Scientist: An arginine on one strand of our target, a dehydrogenase from Marichromatium, meets all three binding loops of a nanobody.

The target sequence is: MQVSSYPWADALPLVARPSVGALLALCEENFARLARLAPDLSQLEGRRLSPHASGVDLVLEVESQTRYMTLLRLTYLFPTGEGGVRSDPDARLRAYHDARQLEVLELEQSLWSMRNGYAPPTLAHKWRANLFLAKWLNYCLGQGHCFLAARPAVSGATSPGRRLPICP

The starting nanobody is: QLQLVESGGGLVQPGGSLRLSCEASGFTLRGRDIGWYRQAPGKQRELVAYIDFRGSTTYADSVKGRFTISRDNAKNTVYLQMNSLRPEDTAIYYCAKAFSIGGRIYYDYWGKGTPVTVSS

Backbone model:
Amino acid sequence: MQVSSYPWADALPLVARPSVGALLALCEENFARLARLAPDLSQLEGRRLSPHASGVDLVLEVESQTRYMTLLRLTYLFPTGEGGVRSDPDARLRAYHDARQLEVLELEQSLWSMRNGYAPPTLAHKWRANLFLAKWLNYCLGQGHCFLAARPAVSGATSPGRRLPICP
Amino acid sequence: QLQLVESGGGLVQPGGSLRLSCEASGFTLRGRDIGWYRQAPGKQRELVAYIDFRGSTTYADSVKGRFTISRDNAKNTVYLQMNSLRPEDTAIYYCAKAFSIGGRIYYDYWGKGTPVTVSS
């Protein structure tokens, strides 16, 4: 699959001049979006799959957990039409639980990339990455994606007296 | 723009050693699953060695104890050290960016391969 346009791409910004305050507000909003996608984020471990009927699955991977922050990776797996997948977009994120802020550490997608490597990203790059993430997270929520701390059943059998985890 | 490029293949005598390299460009290998696979003439491509996002490694039984997969995040490269090579190790060796989840492996990118011939 060639990704020339994401389903949320009609809202990709022409770069404006963001302020530091506007960026901080956007990072707080993205934390709230992630909290809706993964309500028990601080309790998640390992690599989790949120499948979708379209065949485009969302993967959340917890790299580390502390009491105060979660380091995670969020990846969309697009089918390529040849039985393979394309991991696009792919974002490495840090969620600060007390500050309720979400930081984009790396973002890889077909239009451009941001990596927090040798040189820190500019304010404009951070704004662009966080705006992309906001639209992507909203799209994932609209598709019904969700990550819960309880493990889903491996087989189709469901215990009658047990409630399955539910996203809000 | 995303690429995996294998190198280090060649002709080697039985009992010899080779080190294969898989260098990524356009993405970072940190925290990614990478697999080494091989395909001998007339055979299906098979897993040789796998390193997951946490650095945990697994190996095909036929190579266990002889091959070692490792990752150098600073060089954005995954290696396959192949010792005690045998003629049955002759194949084209490929690296792949993968995801192992839910008992399935998904493949994102494949390298074009590097040939290894073990012959006296």

What does that arginine touch?

Colleague: Numbering each chain sequentially, with no antibody scheme, it is Arg47. It forms a salt bridge with the binder's Asp33 in CDR1 and lies against Phe53 in CDR2 and Ile101 in CDR3. Further along, CDR3 follows the target strand from Val85 to Ser87. Every structure and binding verdict here comes from computation, not measurement.

Scientist: Would the nanobody bind better or worse after Asp33→Glu/Lys97→Ser/Asp108→Ser?

Colleague: Far worse, by prediction, so the start remains the incumbent, our best so far. In CDR3, Lys97 and Asp108 originally hydrogen-bond to target Ser87, and Asp108 pairs with target Arg86. The serines may fall short, and glutamate may misalign the Arg47 bridge, but the variant has no reliable pose and no single replacement can be blamed.

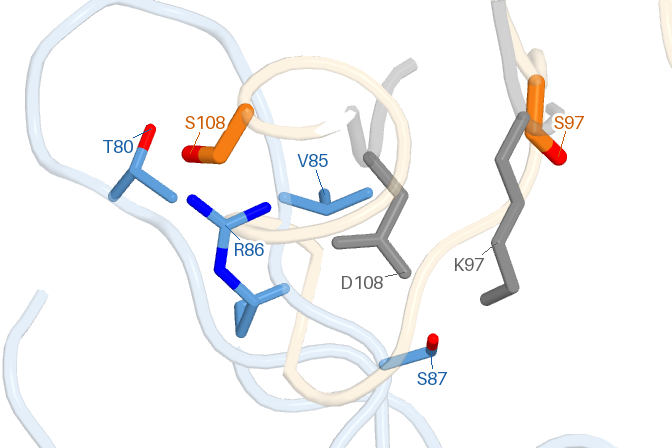
Asp108→Ser and Lys97→Ser are laid onto the earlier pose near target Val85, Arg86 and Ser87, with old side chains gray, new ones orange and target residues blue. Here and below, any dashes link polar atoms that lie close in one sampled model; only those that persist from model to model count as bonds in the text.

Scientist: Can Thr28→Val be regarded as beneficial?

Colleague: No, it is predicted to be inconsequential. In CDR1, threonine only grazes the target's Glu106 and Glu108, while the similarly sized valine rests against Glu106. A nonpolar group probably gains little beside an acid. The incumbent stays.

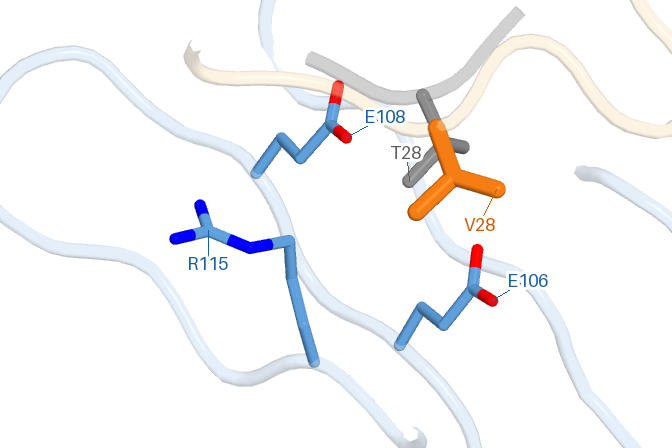
Thr28→Val is shown with target Glu106, Glu108 and Arg115.

Scientist: Is Asp108→Glu worth synthesizing for tighter binding?

Colleague: Likely yes: predicted binding improves, and this design becomes the incumbent. Glutamate keeps the hydrogen bonds to target Arg86 and Ser87 and adds packing against Val85. The Arg86 salt bridge disappears, as does binder Phe99's contact with target Thr75. Perhaps the extra methylene fits the strand well enough to outweigh both losses.

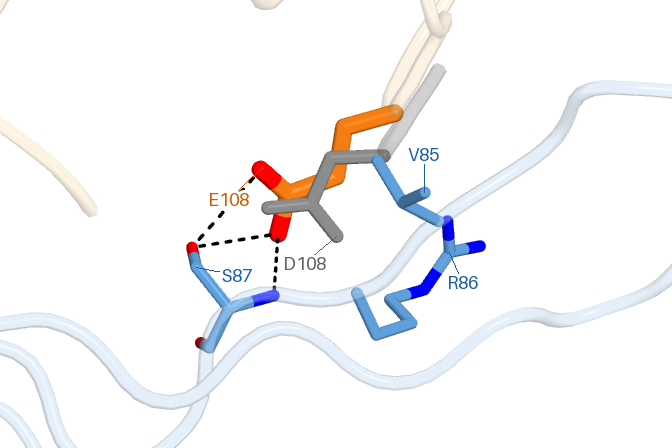
Asp108→Glu is shown with target Val85, Arg86 and Ser87.

Scientist: Would a labmate be justified in thinking that the binder's Glu108→Trp variant binds more poorly than the incumbent?

Colleague: Yes, it is predicted to bind far more poorly. Glutamate both packs and hydrogen-bonds along the target strand, whereas the tryptophan design cannot be placed with confidence. A rigid indole is plausibly too bulky there, and cannot accept hydrogen bonds as a carboxylate does.

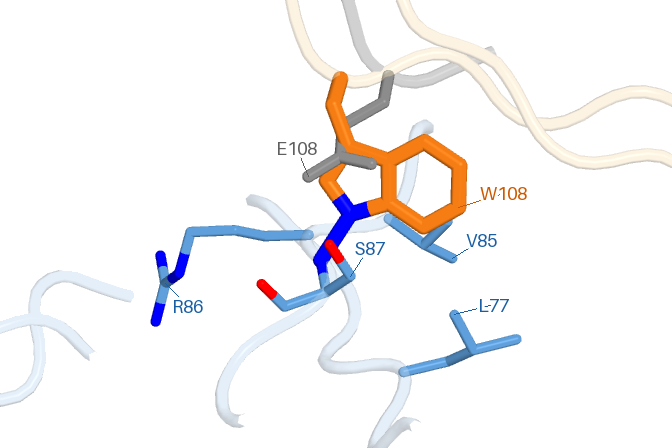
Glu108→Trp is shown with target Leu77, Val85, Arg86 and Ser87.

Scientist: Does Arg32→Leu cost us anything?

Colleague: Yes, a great deal of predicted binding. This CDR1 arginine bridges to the target's Asp90 and the target's own Glu108, despite sitting near its positive Arg73. With leucine, no dependable complex emerges. I infer that pairing with those acids matters more than relieving the repulsion.

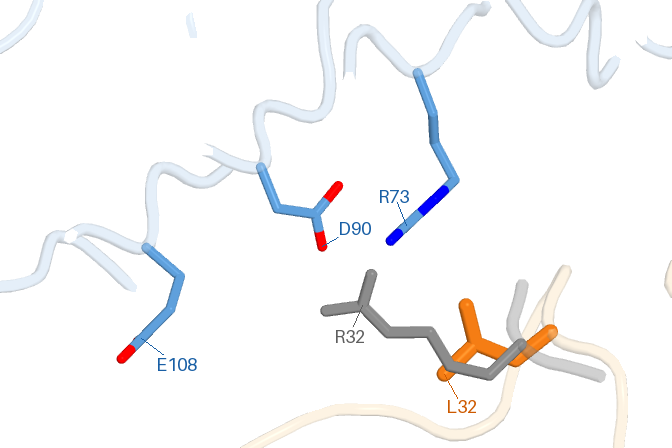
Arg32→Leu is shown with target Arg73, Asp90 and Glu108.

Scientist: Should I expect Phe99→Leu to leave binding intact, or change it?

Colleague: Expect it intact, with the incumbent unchanged. In CDR3, phenylalanine lies against target Leu77 and Ser87; leucine keeps Leu77 and touches Arg47 instead of Ser87. Binder Lys97 also loses its hydrogen bond to Ser87. A smaller hydrophobic side chain seems sufficient here.

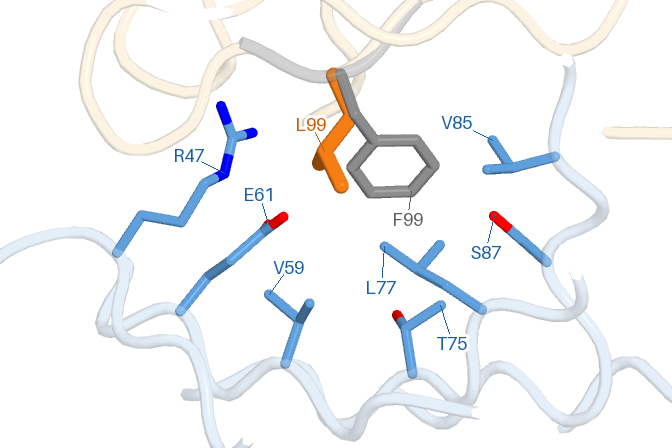
Phe99→Leu is shown with target Arg47, Leu77 and Ser87.

Scientist: Would binding be better or worse after Tyr106→Phe/Tyr107→Ile/Glu108→Val?

Colleague: Much worse, in the prediction. In CDR3, position 106 still touches target Val85, and 107 keeps its backbone hydrogen bond to it. Valine at 108 retains only the Val85 contact, losing those with Arg86 and Ser87, and binder Tyr109 stops packing against Arg86. That makes 108 the leading suspect, though this design doesn't isolate it.

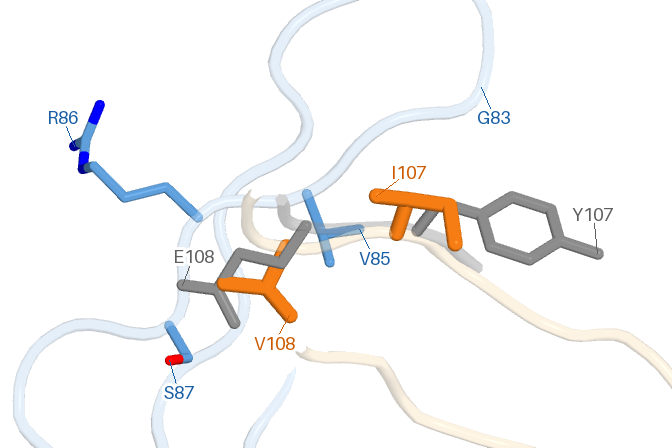
Glu108→Val and Tyr107→Ile are shown with target Val85, Arg86 and Ser87.

Scientist: Does Arg54→Tyr count as beneficial for engaging the target?

Colleague: No, it is predicted to be detrimental. This CDR2 arginine only brushes target Gly46, Val62 and Glu63. Tyrosine settles against Gly46 and hydrogen-bonds to the backbones of Gly46 and Val62. Those look like gains, so the contacts don't explain the decline.

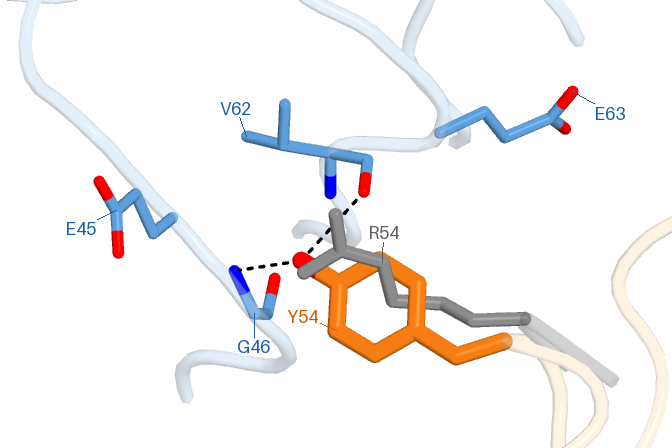
Arg54→Tyr is shown with target Gly46, Val62 and Glu63.

Scientist: If I want tighter binding, is Phe53→Tyr/Arg54→Leu/Gly55→Ser worth making?

Colleague: Probably not; computed binding looks unchanged, and the incumbent stands. Tyr53 preserves the ring's packing with target Gly46, Arg47 and Glu61 and adds a hydrogen bond to Arg47's backbone. Leu54 meets target Glu63, while position 55 still makes no lasting contact. Binder Phe99 trades target Ser87 for Arg47 and Val59. Gains and losses may be cancelling.

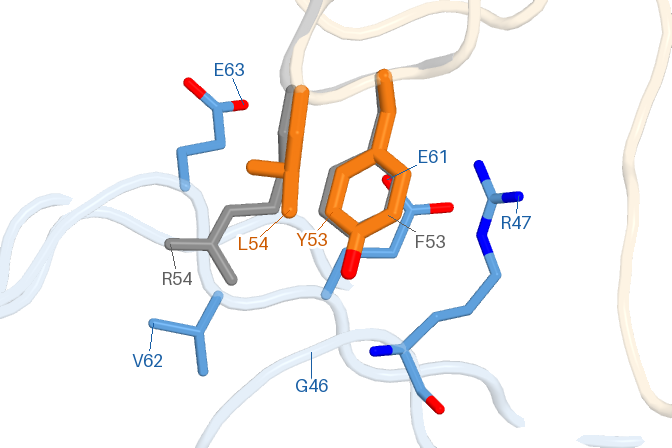
Phe53→Tyr and Arg54→Leu are shown with target Gly46, Arg47, Glu61 and Glu63.

Scientist: Is it true or false that Asp33→Gly binds more poorly than the incumbent?

Colleague: True, and the predicted loss is large. Aspartate supplies the salt bridge to target Arg47, and the glycine design has no trustworthy placement. Glycine removes the charge and may also loosen the loop, either of which could unsettle the interface.

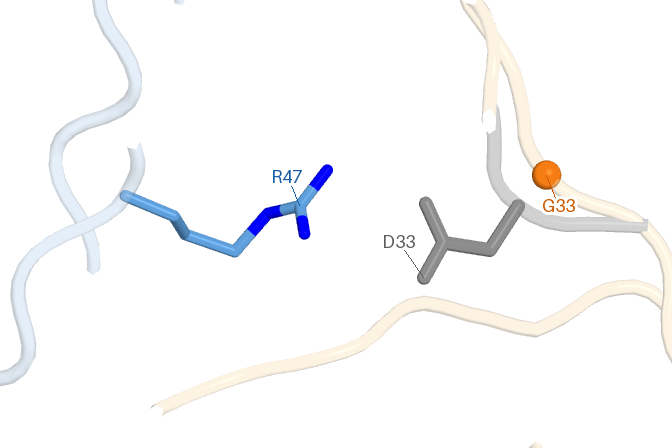
Asp33→Gly is shown with target Arg47.

Scientist: Is there any cost to Phe53→Asp?

Colleague: Yes, modelled binding falls steeply. The ring covers target Gly46, Arg47 and Glu61, and with aspartate the pose becomes uncertain. An acid might seem a natural partner for Arg47, but it gives up a broad packing surface and may be repelled by Glu61.

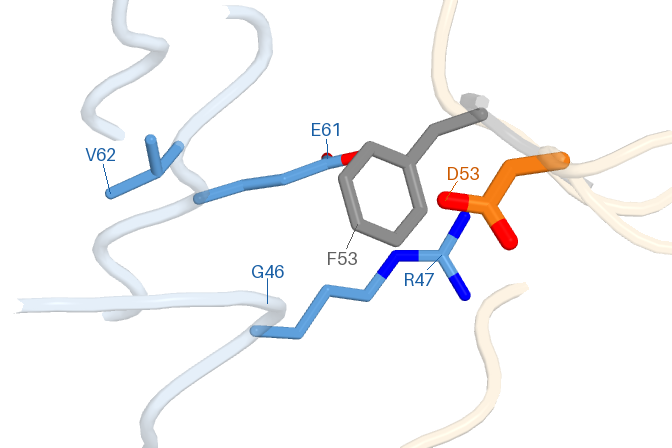
Phe53→Asp is shown with target Gly46, Arg47 and Glu61.

Scientist: Will Tyr106→Phe change binding or leave it intact?

Colleague: Leave it intact, the prediction says, so the incumbent keeps tyrosine. Either ring rests on target Val85, suggesting that the hydroxyl is dispensable. This also points toward 107 or 108 as the trouble in the earlier design that included this replacement.

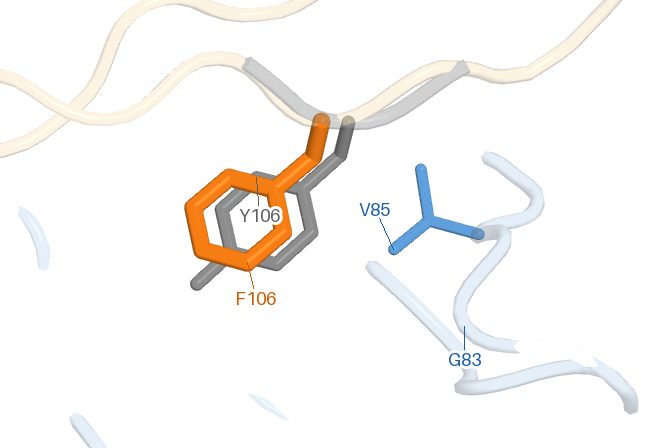
Tyr106→Phe is shown with target Gly83 and Val85.

Scientist: Would it bind better or worse after Arg54→Leu alone?

Colleague: Better, as computed, and Leu54 joins Glu108 in the new incumbent. Arginine's glancing contacts give way to packing against target Glu63, plausibly along its methylenes. Removing the charge can't be the whole reason, since tyrosine does that too; shape probably matters. The accompanying replacements at 53 and 55 apparently mask this gain in the combined design.

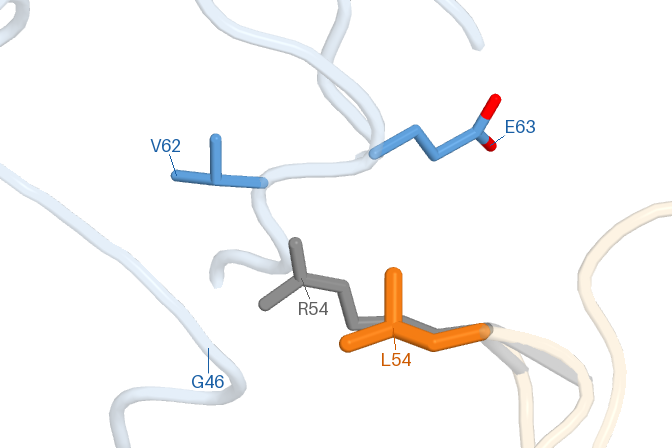
Arg54→Leu is shown with target Gly46, Val62 and Glu63.

Scientist: Can we regard Phe99→Gln as beneficial?

Colleague: No, it is predicted to be strongly detrimental. Glutamine keeps the contact with target Leu77 but not Ser87, and binder Lys97 loses its hydrogen bond. Leucine tolerates those same losses, though it also reaches target Arg47. The likelier problem is burying a polar amide beside a hydrophobic residue.

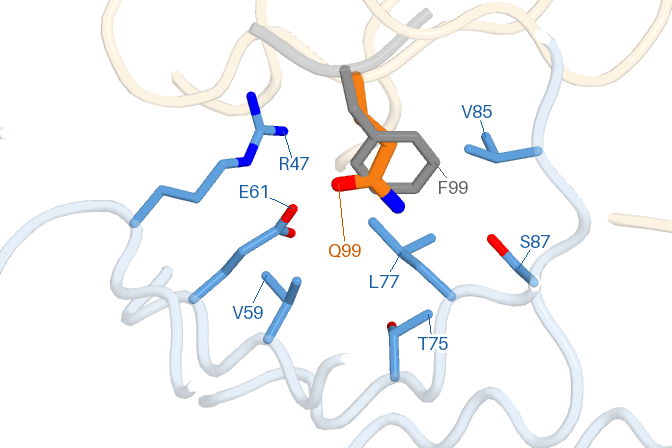
Phe99→Gln is shown with target Leu77, Val85 and Ser87.

Scientist: Is Phe27→Tyr/Asp33→Tyr/Phe99→Leu worth synthesizing?

Colleague: No, it is expected to bind far worse, and it yields no convincing pose. In the incumbent, Phe27 of CDR1 scarcely reaches target Glu108, Asp33 pairs with target Arg47, and Phe99 touches target Leu77 and Ser87. Since leucine at 99 is tolerated alone and glycine at 33 is not, I suspect the missing acid, without proof.

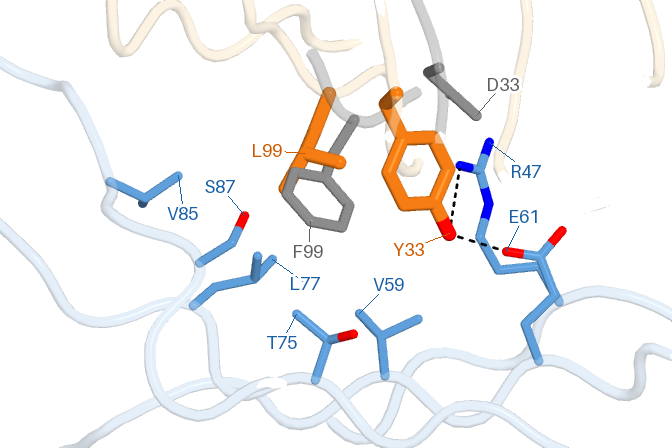
Phe99→Leu and Asp33→Tyr are shown with target Arg47, Leu77 and Ser87.

Scientist: Would a labmate be justified in thinking that Gly26→Leu/Phe99→Tyr/Tyr106→Leu binds more poorly than the incumbent?

Colleague: No, it is predicted to bind more strongly, and all three replacements carry forward. Gly26 in CDR1 has no stable contact, whereas Leu26 hydrogen-bonds through its backbone to target Arg115. Tyr99 keeps target Leu77 and exchanges Ser87 for Val85, which position 106 still touches as leucine. A shifted CDR1 or snugger packing around Val85 could help, but the credit can't be divided.

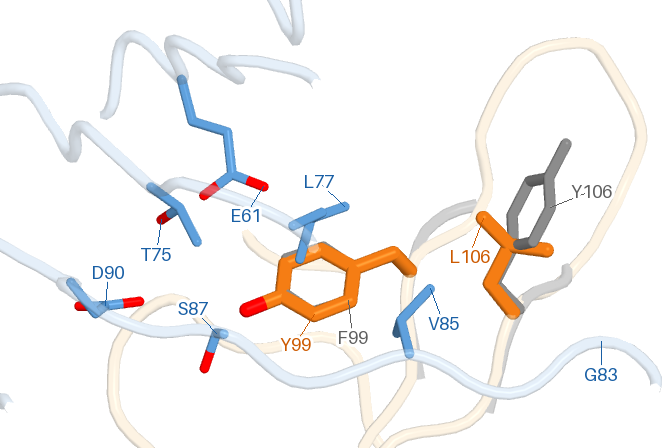
Phe99→Tyr and Tyr106→Leu are shown with target Leu77, Val85 and Ser87.

Scientist: Which design is best overall?

Colleague: That one, which carries Gly26→Leu/Arg54→Leu/Phe99→Tyr/Tyr106→Leu/Asp108→Glu. Its interface is modelled with confidence, and its predicted binding is far better than the start's.

Its sequence is: QLQLVESGGGLVQPGGSLRLSCEASLFTLRGRDIGWYRQAPGKQRELVAYIDFLGSTTYADSVKGRFTISRDNAKNTVYLQMNSLRPEDTAIYYCAKAYSIGGRILYEYWGKGTPVTVSS

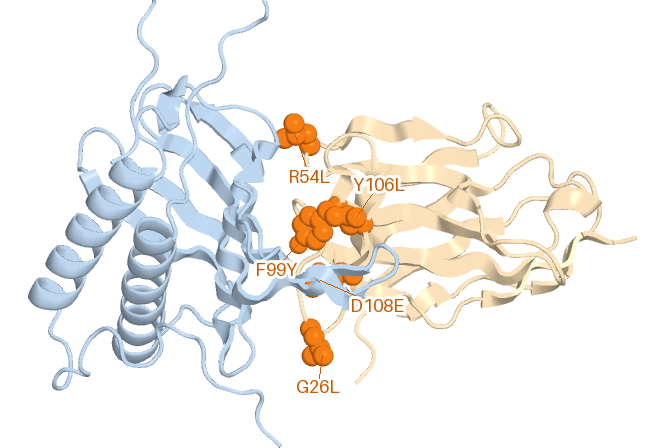
The whole final complex is shown with the target pale blue, the binder pale orange and side chains that differ from the start as orange spheres.

Scientist: So what does this target want from a binder?

Colleague: The predictions favor matched charges in CDR1: aspartate at 33 for target Arg47, and arginine at 32 for the acidic patch around target Asp90. In CDR2, they favor an aromatic ring at 53 over target Gly46, Arg47 and Glu61, and leucine at 54 against Glu63.

In CDR3, they favor glutamate at 108, which combines packing with hydrogen bonds along the target strand from Val85 to Ser87, beside the backbone pairing made by the binder's residue 107. Positions 99 and 106 suit largely hydrophobic side chains, aromatic or leucine, against target Leu77 and Val85. Tyr99, Leu106 and Leu26 are supported as an improvement only together.

They argue against removing the charge at 32 or 33, and against aspartate at 53, tyrosine at 54, glutamine at 99, and tryptophan or probably valine at 108. An added hydrogen bond alone is no assurance of better predicted binding.